The target was a bacterial nitrogen regulatory protein: MPDLAELFTPGRIALDVEATSKRQLLRELAELVARDLGVDAEAILEALLEREKLGSTAIGEGIAIPHARVESIDDLVGAFVRLVKGVDFDALDEEPVDLIFLLLAPVATSSAEHLRILAKLARALRDPELREALRHAESPERVLELLAAGRRQSRAA

The starting design was a 75-residue minibinder: NKKEEILIKIAKLFKDILGEDEKEVLEILKKHPNSKIFKKLLEKNNPESIDELFIFILKLFVEKEIEERKKKKKQ

In silico complex, binder last:
Amino acid sequence: MPDLAELFTPGRIALDVEATSKRQLLRELAELVARDLGVDAEAILEALLEREKLGSTAIGEGIAIPHARVESIDDLVGAFVRLVKGVDFDALDEEPVDLIFLLLAPVATSSAEHLRILAKLARALRDPELREALRHAESPERVLELLAAGRRQSRAA
Amino acid sequence: NKKEEILIKIAKLFKDILGEDEKEVLEILKKHPNSKIFKKLLEKNNPESIDELFIFILKLFVEKEIEERKKKKKQ
């Protein structure tokens, strides 16, 4: 089972991004991954948009975790975007979303594996100290350090 | 029951990874009396619908946590 931080690379972390809508944000995420991996951005965007129709992936406190299963990848892939200004994401707490964690999975990924990663991500992001640190992170490498710091709690206990 | 097995697996994830009480997860699901979303997602029973079911339950817990935080902020 991969650790949360292993899903991300500096090339899939973008800080101080500008987007004015949910759709534009999802496009930025798709293009970020596509550029880094050399895959088709439109296929990723289509998958993410279809997922959002089932219900917003915003989980409150300015956080969203867009996710989809796509054909163009062989491994679980994470990407992170921090927005300069939060966008409306239909969040239950009505807060704009400015911290966005994308999770893409190969279409063959088991539900158990995919849900476990989503749960680990959700647990980490429920930590207010981690959210604050992510909002002030000055580099993609700092973001990776923050994500790695959270992994010890769930399995060691 | 296939649907019950899915819900139990999700509740176990909430316990094992998120630290939530399995009983509370099942109570939240039980108390959602008119959940067309739950039924639709469970009936499809494919990986995407199960992913969405997890997020839906997570959002209910987040809503509860937000309400509790507002109460504590008044201390």

One side of the site was a target helix running from Ser111 to Arg126, where Leu115, Leu118, Ala119 and Ala122 lay among basic residues. Beside it were the target's helical Arg51 and Leu54, a loop from Gly55 to Glu61, a strand bearing His67 and Arg69, and a loop bearing Leu92, Asp93 and Glu95. The binder met this surface with its first helix, the following loop and its fourth helix. All structures and binding effects described here were computed, not measured.

Step 1 changed the binder's Glu52 to Gln and was predicted to lower affinity. Glu52 had formed a salt bridge with the target's Arg51 and rested against its Leu54. The variant could not be placed on the target with confidence. Glutamine has nearly the same shape but no charge, so the charge probably mattered.

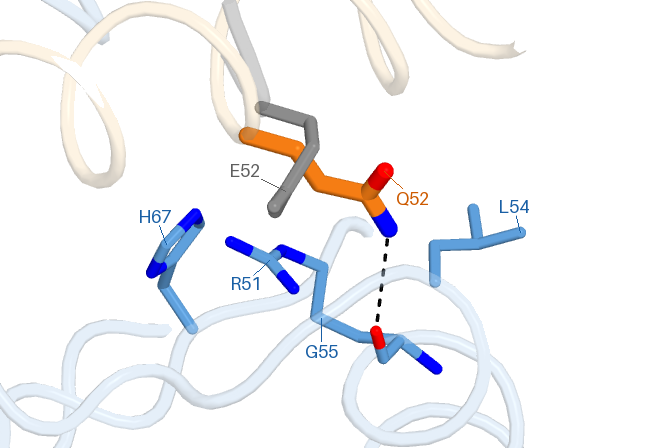
Glu52 to Gln beside the target's Arg51 and Leu54, with the old side chain gray, the new one orange and target residues blue. Each close-up shows one of several predicted models, with close polar atoms joined by dashes; the text counts only contacts that most of the models share.

Step 2, Leu58 to Val in the fourth helix, ranked far below the starting design in predicted binding. Leucine had packed against the target's Ile59, and the variant had no reliable pose. Valine is shorter and less favorable in helices, so it may have left a gap or weakened the helix.

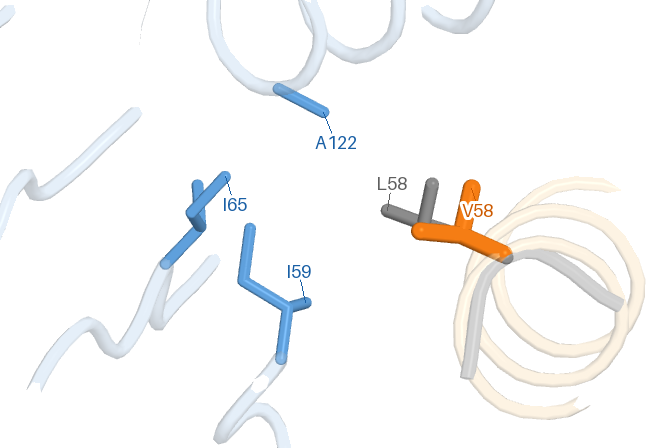
Leu58 to Val near the target's Ile59, Ile65 and Ala122.

For step 3, Ile66 to Lys, the computed outcome was a large gain. Isoleucine had put a nonpolar group against the target's Asp93. Lysine formed salt bridges with the target's Asp93 and Glu95 and touched its Glu61, while packing shifted elsewhere. A long, positive side chain evidently suited this acidic patch. The variant became the best design so far.

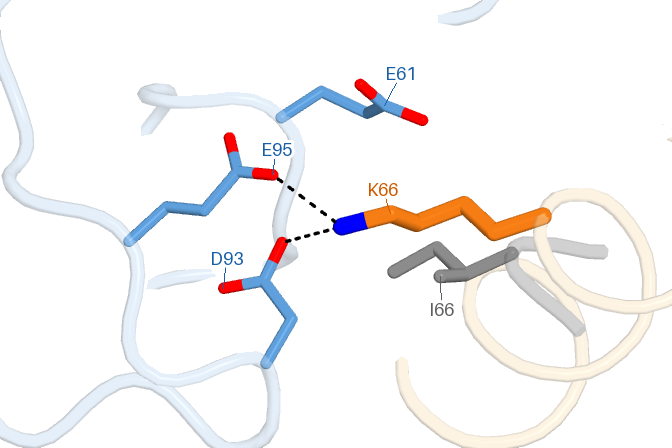
Ile66 to Lys with the target's Glu61, Asp93 and Glu95.

Step 4 combined Leu13 to Phe with Asp51 to Thr and was predicted to lower affinity sharply. In the first helix, Leu13 had lain against the target's Leu115, Arg116 and Ala119. In the fourth, Asp51 had touched the target's His67, paired with its Arg69 and hydrogen-bonded to its His114. No dependable pose emerged. Crowding by the ring, loss of the charge or both could have been responsible.

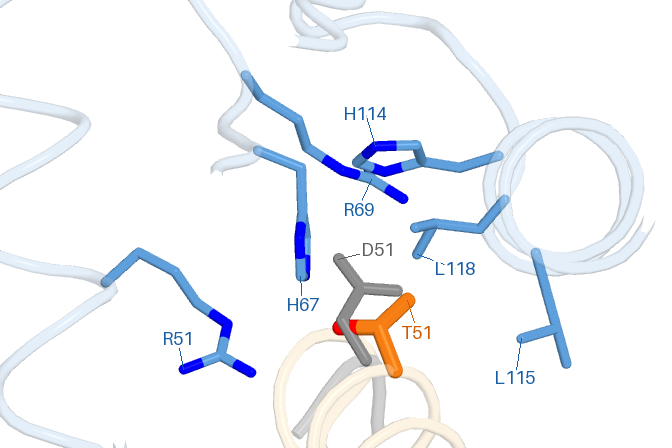
Asp51 to Thr near the target's His67, Arg69 and His114.

Step 5, Glu48 to Asp, came out level with the best design so far in predicted binding. Glu48 had only grazed the target's Arg51, Leu54 and Arg69. The shorter acid packed against that Arg51 and formed a salt bridge with that Arg69, but the closer contacts brought no clear benefit, and the change was not kept.

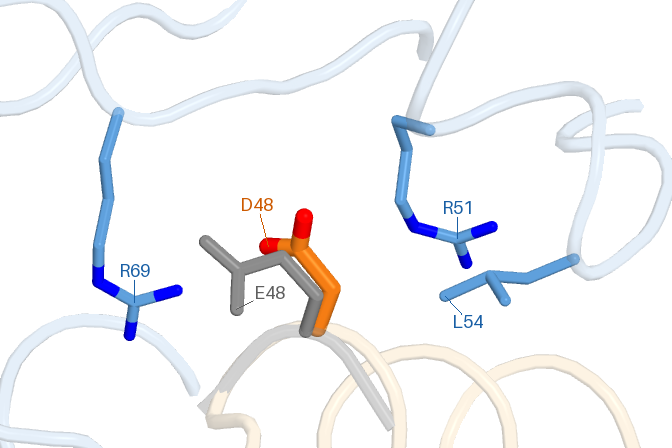
Glu48 to Asp with the target's Arg51, Leu54 and Arg69.

In step 6, the binder's own Arg69 to Ala made no appreciable difference to computed binding. Arginine had paired with the target's Glu61 but also sat near its positive Arg131, whereas alanine made no lasting contact. Losing an attraction and a repulsion together may have evened out. Arginine stayed.

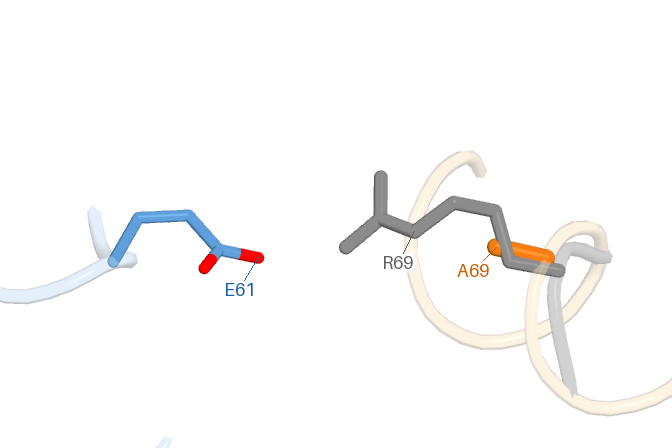
The binder's Arg69 to Ala beside the target's Glu61.

Step 7 made two changes, Ile10 to Met and Val62 to Phe, and predicted affinity fell steeply. Ile10 had brushed the target's Leu115, and methionine held no steady contact. Val62 had skimmed the target's loop at Ile59 to Glu61, whereas phenylalanine pressed on its Ile59, Glu61, Ile63, Leu125 and Arg126. Despite these added contacts, the ring may have been too bulky, or methionine may have disturbed the binder's own packing.

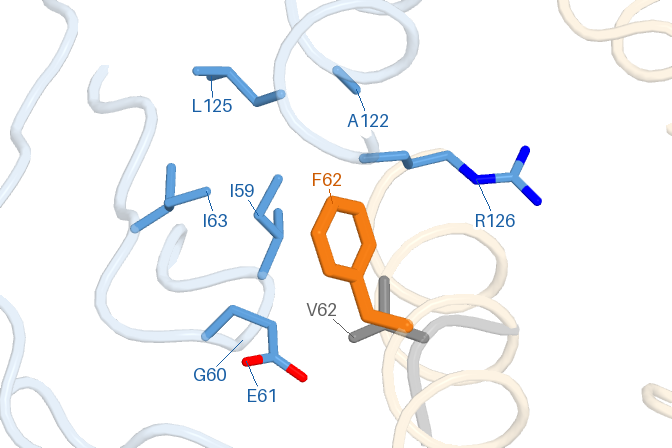
Val62 to Phe among the target's Ile59, Glu61, Ile63, Leu125 and Arg126.

Step 8 paired Lys9 to Leu with Glu63 to Phe and ranked above the best design so far in predicted binding. Lys9 had made no stable contact, while leucine packed on the target's Ser111 and Ala112. Phenylalanine touched the target's Leu92 and Asp93, as Glu63 had, but without setting one negative charge beside another. Added nonpolar contact and relieved repulsion were both plausible causes, and neither change was tested alone. Both were carried forward in the new best design so far.

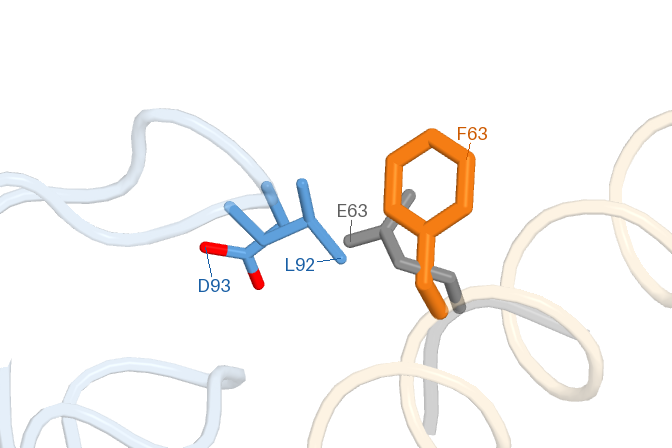
Glu63 to Phe against the target's Leu92 and Asp93.

The computed outcome of step 9, Val62 to Ile, was a wash. Valine by now rested on the target's Arg126, and isoleucine kept that contact while also reaching its Ile59. There seemed to be room for one more carbon but little reward for it, and valine remained.

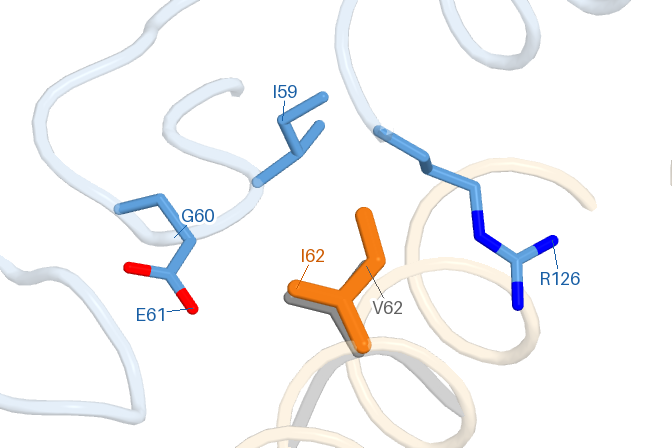
Val62 to Ile near the target's Ile59 and Arg126.

Step 10 joined Ile17 to Val with Val62 to Ile and was predicted to preserve affinity. At the end of the first helix, Ile17 had packed on the target's Arg116, Ala119, Lys120 and Arg123. Valine kept the middle two contacts and made a backbone hydrogen bond with Arg123, while Ile62 behaved as before. The smaller side chain apparently covered enough of the target helix. Neither change was adopted.

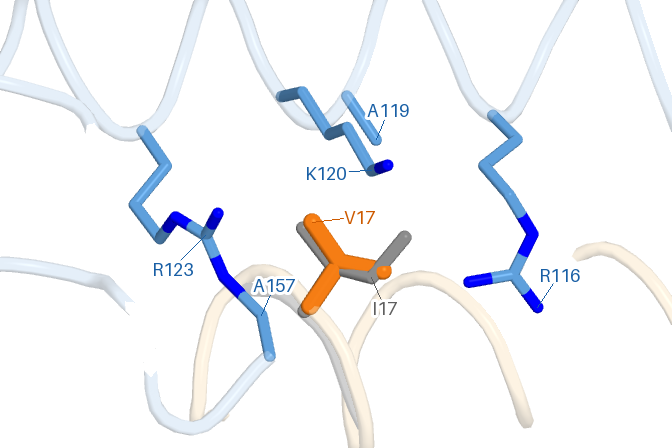
Ile17 to Val with the target's Arg116, Ala119, Lys120 and Arg123.

Step 11, Ile17 to Val with Glu20 to Val, fell below the best design so far in predicted binding. Val17 shifted toward the target's Ala122 and made a backbone hydrogen bond with its Arg126. In the binder's loop, Glu20 had formed a salt bridge with that arginine, and Val20 offered no steady replacement. Since Val17 had been tolerated in step 10, the lost bridge was the likelier cause.

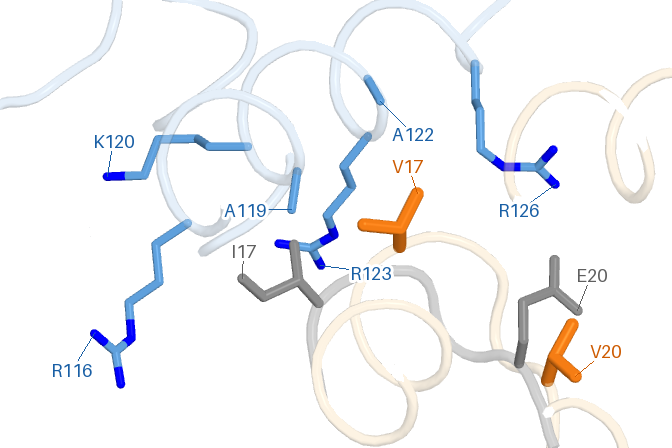
Ile17 to Val and Glu20 to Val near the target's Ala119, Ala122, Arg123 and Arg126.

For step 12, Leu13 to Arg, the prediction was a large loss. Arginine still touched the target's Leu115 and Arg116, and added Ala119, but it brought a positive charge close to Arg116. The binder's Ile17 and Leu18 also lost some packing. Repulsion, together with a charged group on a nonpolar patch, probably explained the result.

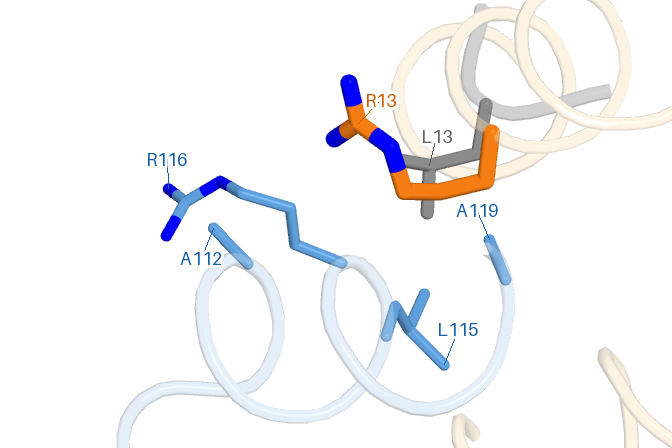
Leu13 to Arg beside the target's Leu115, Arg116 and Ala119.

Step 13 combined Ser35 to Asn with Glu48 to Lys and was predicted to weaken binding. Position 35, in the third helix, had no steady target contact in either form. Lys48 found a salt bridge with the target's Glu50, but the binder's Glu52 lost its bridge to the target's Arg51. Reversing a charge near the target's arginines may have unsettled this region, although the two changes were not separated.

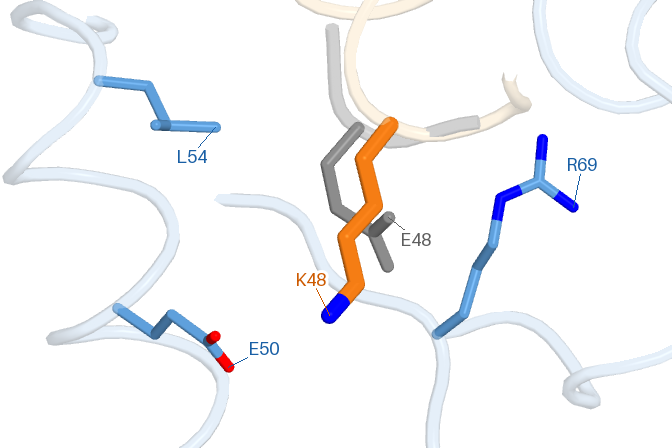
Glu48 to Lys with the target's Glu50, Leu54 and Arg69.

Step 14, Leu13 to Val, ranked level with the best design so far in computed binding. Valine retained the contacts with the target's Leu115 and Arg116, and the binder's Leu9 now reached Leu115 too. Taken with steps 4 and 12, this suggested that position 13 suited a modest aliphatic side chain. Leucine was retained.

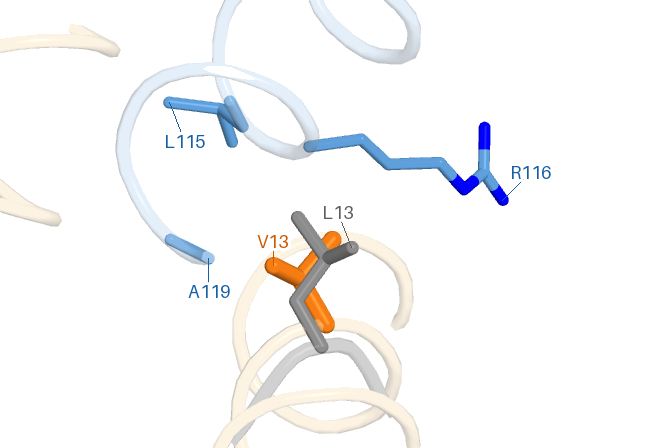
Leu13 to Val near the target's Leu115, Arg116 and Ala119.

In step 15, Glu48 to Lys with Leu60 to Tyr gave a predicted loss. Leu60 had lightly touched the target's Leu92, and neither new side chain held a steady contact. The binder's Glu52 again lost its salt bridge with the target's Arg51. That recurrence pointed to Lys48, without excluding an effect of the tyrosine.

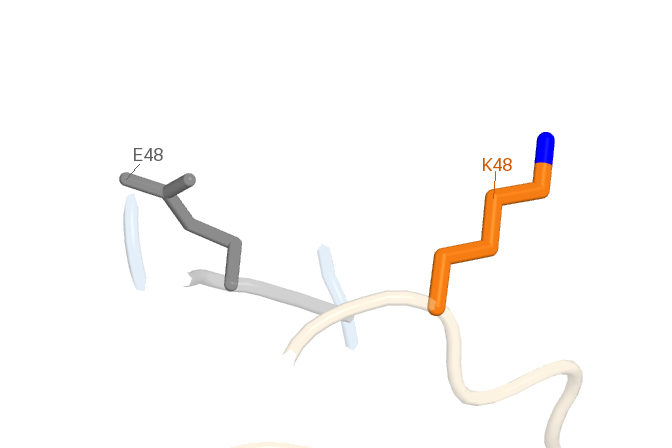
Glu48 to Lys, with the old binder laid onto the new pose and no target residue near enough to draw.

Step 16, Gly19 to Phe, was predicted to reduce affinity. This loop glycine had made no steady contact. Phenylalanine packed on the target's Arg123, but the binder's Ile17 came away from the target's Arg116 and Lys120. Glycine permits backbone angles that other residues resist, so replacing it may have strained the turn out of the first helix.

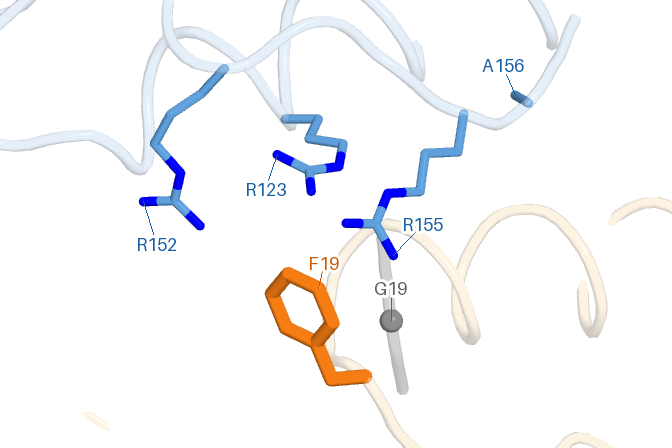
Gly19 to Phe with the target's Arg123, Arg152, Arg155 and Ala156.

Step 17, Ile17 to Val with Ser49 to Gly, matched the best design so far in predicted binding. Val17 gave up the target's Arg116 but kept its Ala119, Lys120 and Arg123, with a backbone hydrogen bond to the last. Position 49 only grazed the target's Leu54 in either form, so there was probably little to lose. Neither change was kept.

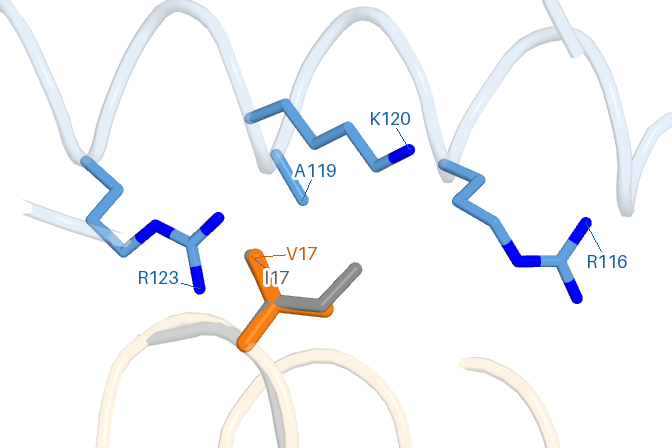
Ile17 to Val beside the target's Arg116, Ala119, Lys120 and Arg123.

For step 18, Leu13 to Val with Val62 to Ile, the computed outcome was again a draw. Val13 stayed on the target's Leu115 and Arg116, while position 62 traded the target's Arg126 for its Ile59. Two changes that were neutral separately were also neutral together, and they were not carried forward.

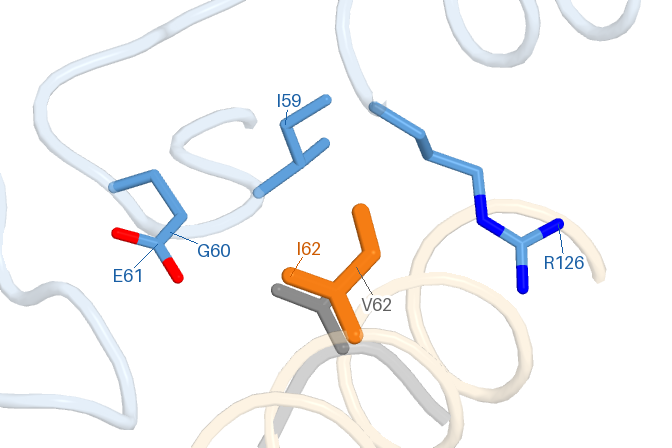
Val62 to Ile with the target's Ile59, Gly60, Glu61 and Arg126.

Step 19, Lys59 to Gln, was predicted to lower affinity. Lysine had hydrogen-bonded to the backbone of the target's Ser56. Glutamine kept that bond and added one to the backbone of the target's Ala58, while the binder's Val62 lost contact with the target's Arg126. The contacts did not clearly explain the loss, though lysine's charge may have mattered.

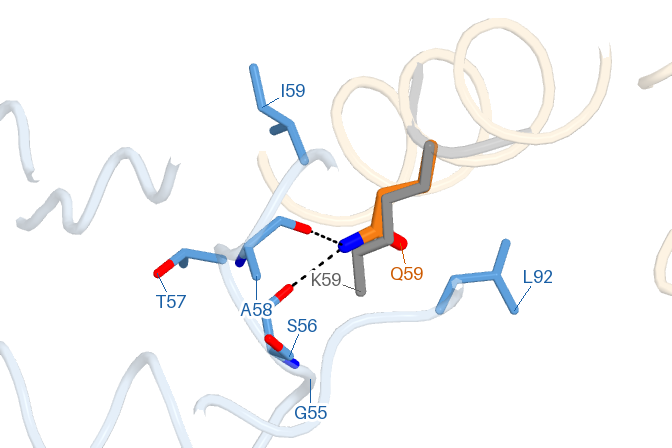
Lys59 to Gln near the target's Ser56, Ala58, Ile59 and Leu92.

The best design overall came from step 8 and carried Lys9 to Leu, Glu63 to Phe and Ile66 to Lys. Its modelled interface was confident, and its predicted binding was far better than that of the start.

Its sequence was: NKKEEILILIAKLFKDILGEDEKEVLEILKKHPNSKIFKKLLEKNNPESIDELFIFILKLFVFKEKEERKKKKKQ

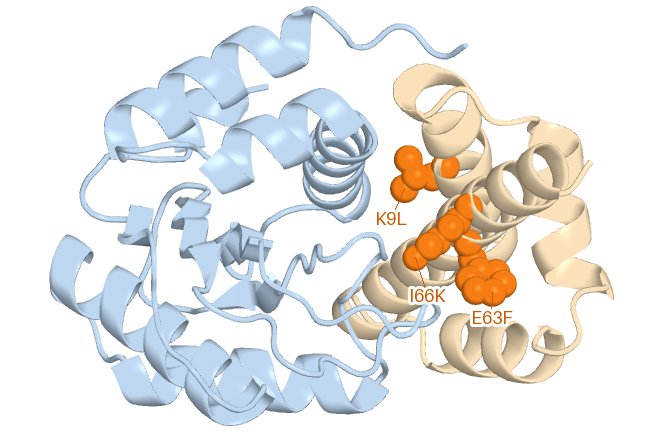
The final complex, with the target pale blue, the binder pale orange and side chains that differ from the start as orange spheres.

The predictions favored a nonpolar center flanked by well-matched charges. The binder's Leu13, Ile17, Leu18 and Phe54 covered the target helix from Leu115 to Arg123, while its Ile55 and Leu58 covered the target's Ile59. Valine was tolerated at binder positions 13 and 17 but not at 58, and position 62 accepted valine or isoleucine. Leu9 and Phe63, favored as a pair, extended the nonpolar contact at either end.

Around that center, the predictions most clearly favored lysine at binder position 66, facing the target's Asp93 and Glu95. They also favored Glu52 against the target's Arg51, Lys59 against the backbone of its Ser56, and a glycine at binder position 19. With less certainty, they supported acids at binder positions 20, 48 and 51, near the target's Arg126 and Arg69. Arginine at position 13 was disfavored, as were the paired changes that put lysine at 48 or phenylalanine at 13 or 62. An added contact often brought no predicted gain, especially when established contacts were lost along with it.